Q: The target is the tRNA threonylcarbamoyladenosine biosynthesis protein TsaE from Bacteroidota: MAADNEIIVQSVLALDEVASRILNTYPDSRVFAFHGSMGAGKTTLIKSLCKQLGVDATVSSPTFTIINEYVAEDGIYIYHFDFYRLKSAREAFDTGAADYLSGGGYCFIEWPEVAPEILPDGTIHISILPGSGESERLILIGHSIAASAD

The starting minibinder is: RRLSKEEREEIIREAEEKGLLGHGPYIYGMKLLEMFPPEEFREFYRKFRDLLAKAVAQPNAEAVRPYWEAIVALAKEAHAAQ

Modelled complex:
């Protein structure tokens, strides 16, 4: 049933439960890409994920700094990327993001469509879409699809 | 920021070419969805959302294909109605 990859929340205020579910469902995953329009709740969900991983610091979108770094409770690094202001995939590679994505720390990526080429195959994709009501959100979760031989 | 007609056509073409590869459904699904503001295209959003949810639940590109083809057709139909 497709319900396991779909979560309906009444508002972005309910994202702590979604964050907990993501971490419990994907305990071995580290790279998560967040899709959604501006204001959809991407940064709010990332704040919830960071909080559950034990980050004490204030978490904000790194729109201008591109990459913000935090330390989780167990000493694992968390890297929060925001590609919004980048003009190309080449600029994303020039930031050194690929090294972070392969380094074993958590990676939370906003605006991944700017540089899809940088994303590892095992990336967990989280899409936040408008629901039926103004405050409601539909959250879709999945993995990359195997490339066609064609 | 509003996309030109040519920019929307380019996104549709890219979705046809790349949407069944790797991260494609998430990348191009969101790009297609953003072309049509939800307050003006509520029926489109409902249909697209349902199709995308089915597509991203599939285990491989062959299983995704019929849902993805429907998504692209829906986007073309909405674009042509502009």
């Amino acid at each position: 049933m497709a319900a396991d990859n779909e979560i309906i929340v009444q508002s972005v205020l309910a994202l702590d439960e979604v964050a907990s579910r993501i971490l419990n469902t994907y305990p071995d995953s580290r790279v998560f890409a967040f899709h959604g329009s501006m204001g959809a709740g991407k940064t709010t969900l990332i704040k919830s994920l960071c909080k559950q991983l034990g980050v004490d610091a204030t978490v904000s979108s790194p729109t201008f700094t591109i990459i913000n770094e935090y330390v989780a409770e167990d000493g694992i690094y968390i890297y929060h990327f925001d590609f919004y202001r980048l003009k190309s995939a080449r600029e994303a590679f020039d930031t050194g993001a690929a090294d972070y994505l392969s380094g074993g720390g958590y990676c939370f990526i906003e605006w991944p469509e700017v540089a899809p080429e940088i994303l590892p195959d095992g990336t967990i994709h989280i899409s936040i879409l408008p629901g039926s009501g103004e405050s409601e959100r539909l959250i879709l979760i999945g993995h990359s699809i195997a490339a066609s031989a064609d | 920021r509003r996309l030109s007609k040519e920019e929307r056509e380019e996104i549709i073409r890219e979705a046809e070419e790349k949407g069944l590869l790797g991260h494609g459904p998430y990348i191009y699904g969101m790009k297609l969805l953003e072309m049509f503001p939800p307050e003006e295209f509520r029926e489109f959003y409902r249909k697209f959302r349902d199709l995308l949810a089915k597509a991203v639940a599939q285990p491989n590109a062959e299983a995704v294909r019929p849902y993805w083809e429907a998504i692209v057709a829906l986007a073309k139909e909405a674009h042509a109605a502009q």

A: All structures and binding outcomes here are computed predictions, not measurements.

Q: The first candidate mutates the binder with L21Y, K31R and A61P. Leu21 packs on target Ala147 and Lys31 on Glu113, while Ala61 grazes Ile145 and Ala146. Tell me whether predicted binding gets better or worse.

A: Better, so this becomes the parent sequence. Tyr21 only brushes target Ile145, but Arg31 hydrogen-bonds to the Glu113 backbone and Pro61 packs against Ile145 and Ala146. Either contact could help, though no single mutation can be credited.

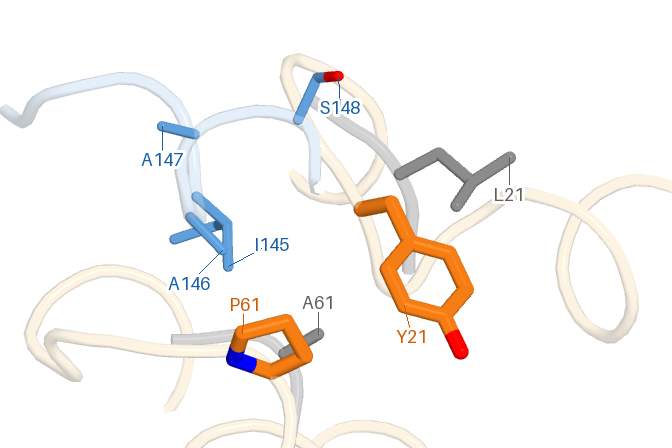
A61P and L21Y near target Ile145, Ala146 and Ala147, with old side chains gray, new ones orange and target residues blue. Throughout, dashed lines are the polar contacts of just the one model drawn; only those that persist from model to model count as bonds in the text.

Q: Consider I27L, E34R and V64Q. Ile27 rests on target Glu113 and Pro116, Glu34 skims Gly36 and Ser37, and Val64 meets Ile145. Would this candidate be a stronger or weaker predicted binder?

A: Weaker, it seems. Leu27 and Gln64 keep their partners, while Arg34 finds no steady one. Binder Pro25 loses target Ile145, so placing polar glutamine against that hydrophobic residue may be part of the cost.

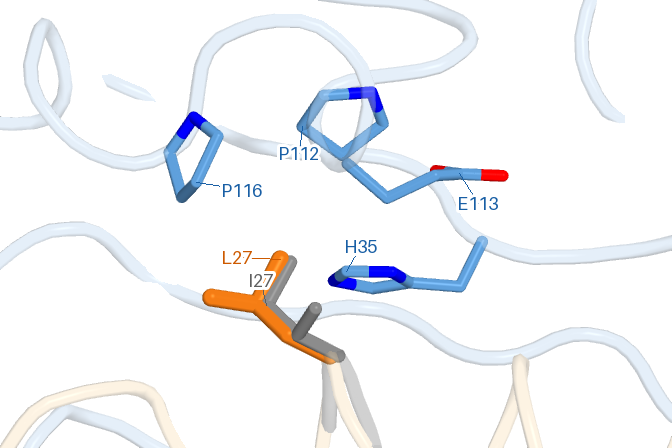
I27L beside target Pro112, Glu113 and Pro116.

Q: Binder Gly22 forms a backbone hydrogen bond with target Ile145, which Pro25 also packs against. Would G22P with P25I be a predicted gain or loss?

A: A large loss. Pro22 loses the bond and Ile25 has no stable contact, despite a new salt bridge from binder Lys18 to target Glu117. Proline lacks a backbone NH and restricts the loop's shape, which may explain it.

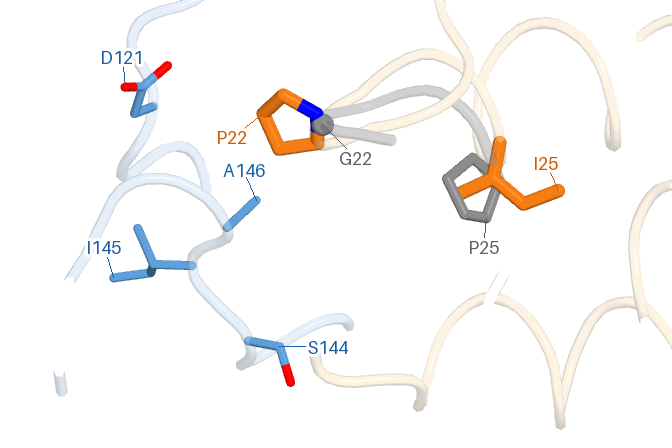
G22P and P25I near target Asp121, Ser144 and Ile145.

Q: Take I27L with L52K. Ile27 lies on target Glu113 and Pro116, and Leu52 on Leu140. Is modelled binding better or worse?

A: Far worse, with no reliable bound arrangement. Pressing charged lysine against a hydrophobic leucine is plausibly costly, although Leu27 may contribute.

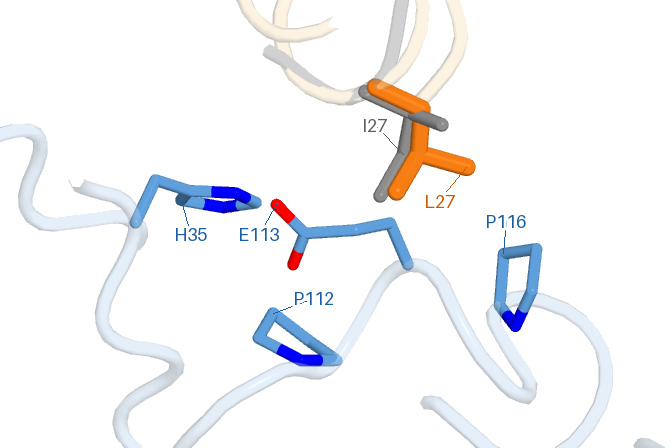
I27L, overlaid on the earlier design's pose, near target Glu113 and Pro116.

Q: What about G22L, H23Y and I27R? Gly22 bonds to target Ile145, and Ile27 covers Glu113 and Pro116. His23 hydrogen-bonds to His125 and the backbones of Leu119 and Pro120. Is the predicted binding stronger or weaker?

A: Much weaker, and the binder cannot be placed with confidence. All three side chains grow, so crowding is a possible cause.

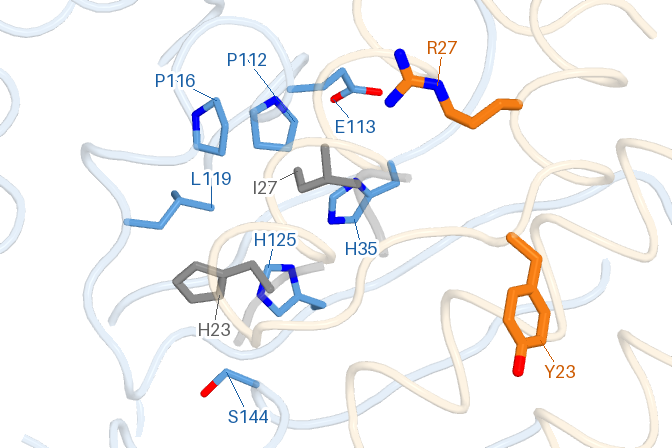
H23Y and I27R, overlaid on the earlier design's pose, near target Glu113, Pro116, Leu119 and His125.

Q: Binder Leu20, in a loop, only grazes target Ile145. Is L20Y a predicted gain or loss?

A: A gain, and it joins the parent sequence. Tyr20 also just grazes Ile145, while binder Met30 shifts from target Leu129 to Glu113. These contacts offer no clear explanation.

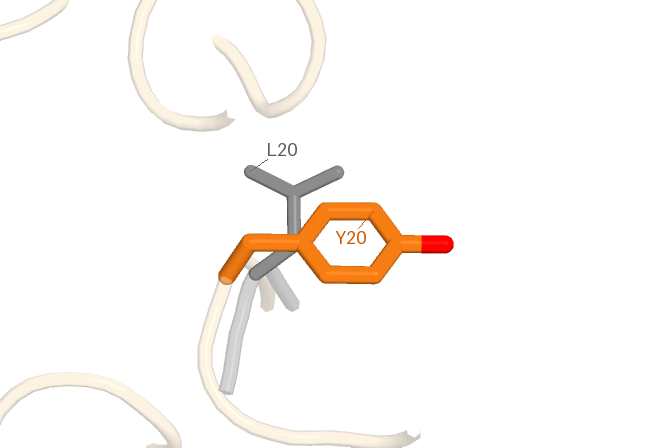
L20Y, with no target residue close enough to be drawn.

Q: I27V shortens the side chain lying on target Glu113 and Pro116. Tell me whether predicted binding is better or worse.

A: Neither; it looks about equal, and Ile27 stays. Valine reaches both partners, suggesting that isoleucine's extra carbon adds little.

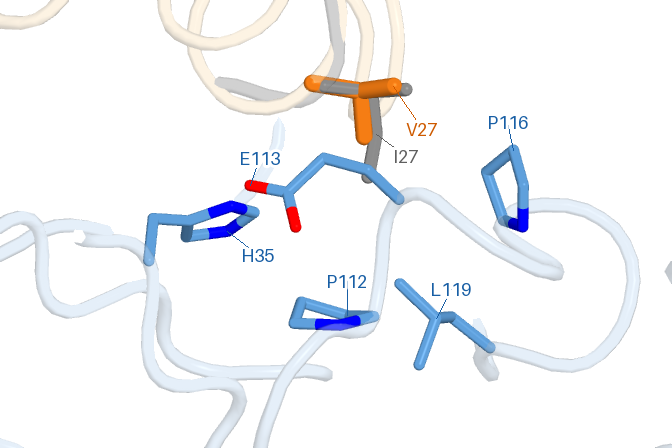
I27V beside target Glu113 and Pro116.

Q: Binder Arg31 bonds to the backbone of target Glu113, and Asn60 lightly touches Ile145 and Ala146. Would R31I with N60R make a stronger or weaker candidate?

A: Far weaker in the prediction, with no dependable pose. Isoleucine cannot supply that side-chain hydrogen bond and removes a positive charge near the glutamate, but Arg60 could also be responsible.

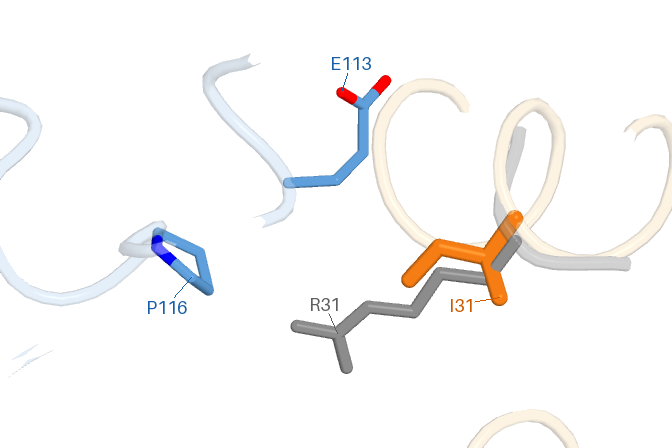
R31I, overlaid on the earlier design's pose, near target Glu113 and Pro116.

Q: Binder Ile12 has no steady target contact, while Pro25 sits against target Ile145. Are I12L and P25M together a predicted gain or loss?

A: A gain, and both are carried forward. Leu12 remains off the interface and Met25 packs on Ile145. Binder Tyr45 gains a hydrogen bond to the target Pro130 backbone, though Arg49 loses some packing. Flexible methionine may fit Ile145 better, but its effect is not isolated.

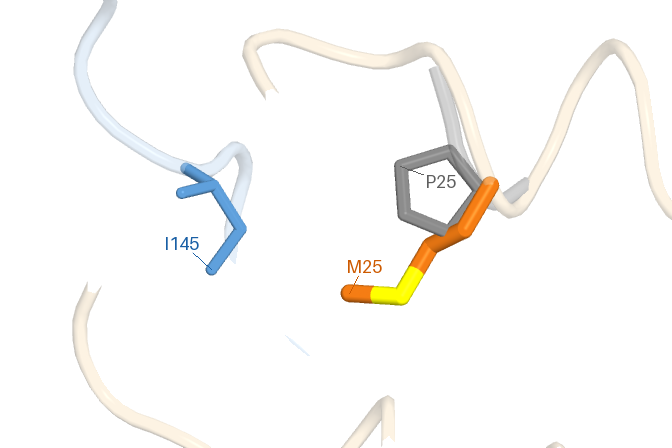
P25M beside target Ile145.

Q: Now G22A and L52I, where Gly22 bonds to target Ile145 and Leu52 rests on Leu140. Is predicted binding better or worse?

A: Far worse. Both contacts survive, but binder Met30 and Arg31 lose target Glu113, and Tyr26 loses its packing on His143. A methyl group in the loop, or different branching at position 52, may shift how the binder sits.

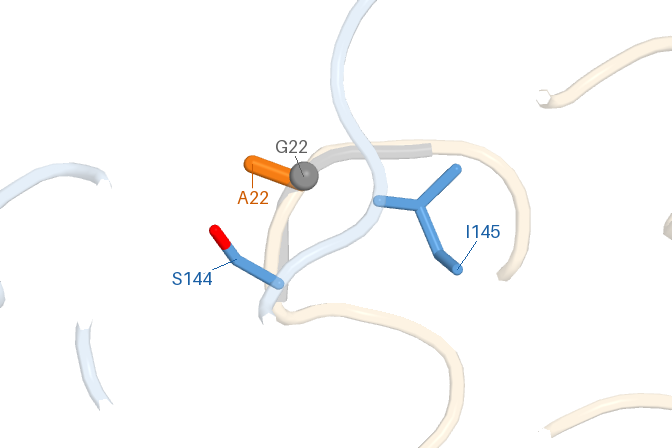
G22A beside target Ser144 and Ile145.

Q: Consider R49K, L52R and P59I. Arg49 bonds to the target Gly131 backbone and packs on Leu138, Leu52 meets Leu140, and Pro59 has no steady partner. Stronger or weaker, by prediction?

A: Much weaker, with no convincing pose. As with L52K, a charge replaces the hydrophobic partner of Leu140, a plausible cause, though again other mutations come with it.

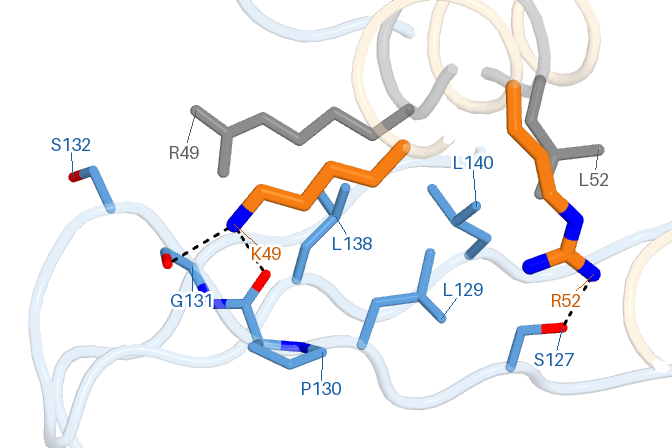
R49K and L52R near target Gly131, Leu138 and Leu140.

Q: Binder Leu33 skims target Leu129, and Gln58 skims Ile145. Would L33I with Q58W be a modelled gain or loss?

A: A large loss. Ile33 still skims Leu129 and Trp58 finds no steady contact, while binder Met30 and Arg31 lose target Glu113. The effect seems indirect, and these peripheral contacts do not explain its size.

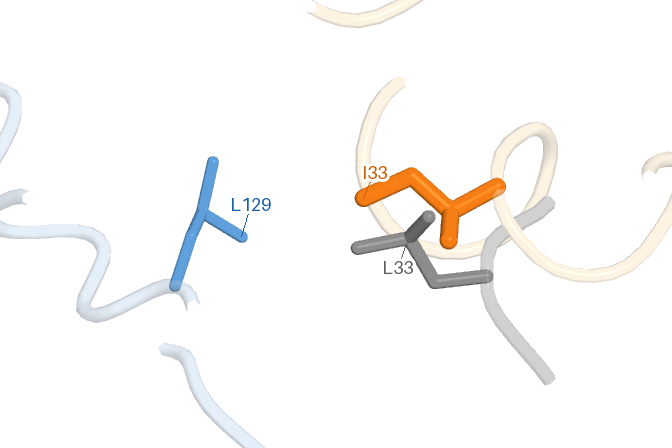
L33I beside target Leu129.

Q: Binder His23 bonds to target His125 and the Leu119 backbone, and Pro61 packs on Ile145. Tell me whether H23S with P61A is predicted to bind better or worse.

A: Neither; it looks about equal, so the parent sequence stays. Ser23 loses those hydrogen bonds, while Ala61 gains a backbone bond with target Ala146 and packs on Ala147. The changes may offset each other, or His23 may matter less than its contacts suggest.

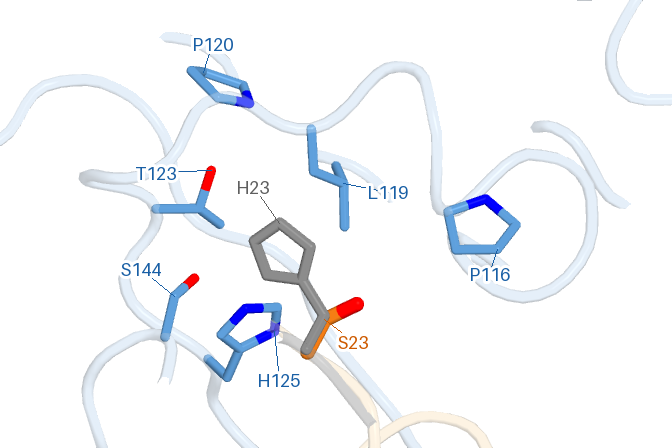
H23S near target Pro116, Leu119 and His125.

Q: Would L52I alone, at the contact with target Leu140, give a stronger or weaker predicted binder?

A: Neither; it seems equivalent, and Leu52 stays. Isoleucine preserves the hydrophobic packing. That points to G22A, alone or through the combination, as the source of the earlier large loss.

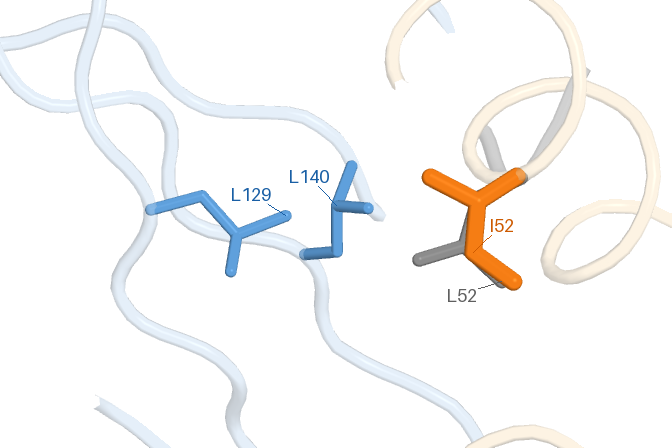
L52I beside target Leu129 and Leu140.

Q: Binder Tyr26 packs on target His35, His125, Gly142 and His143, and hydrogen-bonds to the His143 backbone. Is Y26H a predicted gain or loss?

A: A loss. His26 keeps the hydrogen bond and most of the packing, but no longer packs on His143. The smaller ring probably fills this site less completely.

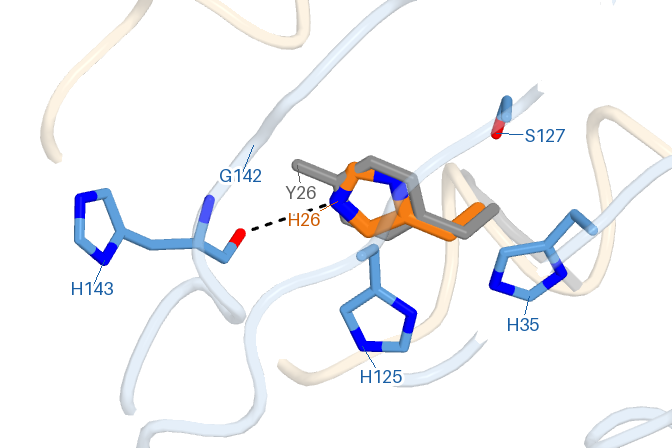
Y26H among target His35, His125, Gly142 and His143.

Q: Y26L puts leucine in place of that same tyrosine among the target's histidines. Is predicted binding better or worse?

A: Far worse, with no trustworthy pose. Leucine offers neither an aromatic ring nor a polar group. Since histidine retains both and loses less, the site appears to need more than hydrophobic bulk.

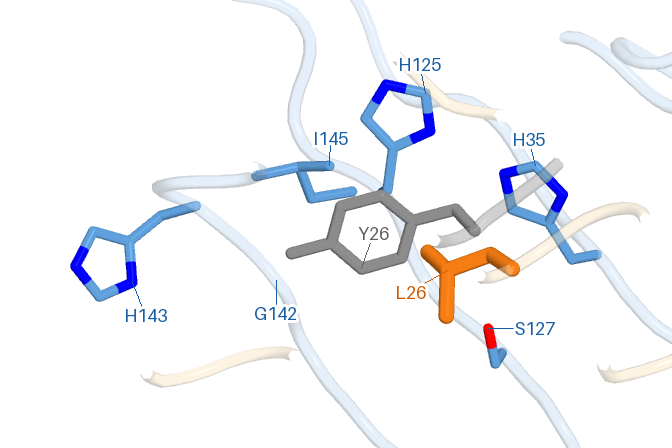
Y26L among target His35, His125, Gly142 and His143.

Q: Which design comes out best overall?

A: The one carrying I12L, L20Y, L21Y, P25M, K31R and A61P, with a confidently modelled interface and far better predicted binding than the start: RRLSKEEREEILREAEEKGYYGHGMYIYGMRLLEMFPPEEFREFYRKFRDLLAKAVAQPNPEAVRPYWEAIVALAKEAHAAQ

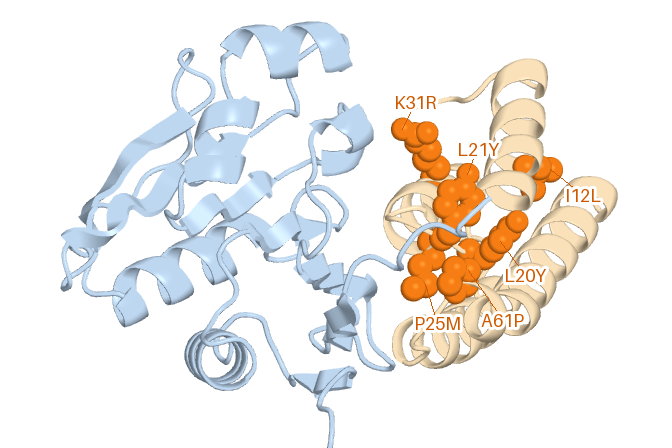
The final complex, with the target pale blue, the binder pale orange and side chains that differ from the start as orange spheres.

Q: What does this target want from a binder?

A: The predictions favor tyrosine at binder position 26, set among the target's histidines and bonded to the His143 backbone. They also favor glycine at 22, where the loop bonds to target Ile145. Hydrophobic Met25, Pro61 and Val64 gather around that same isoleucine.

Position 27 suits isoleucine or valine against target Pro116, and position 52 suits leucine or isoleucine against Leu140. Binder Arg31, Tyr45 and Arg49 bond to the target backbone at Glu113, Pro130 and Gly131 respectively, though none is tested alone. Tyr20 helps for unclear reasons, and His23 can give way to serine, at least alongside P61A.

The clearest thing to avoid is replacing Tyr26 with histidine or, especially, leucine. Any side chain at 22 and a positive charge at 52 also look unfavorable, although that evidence comes from combined mutations.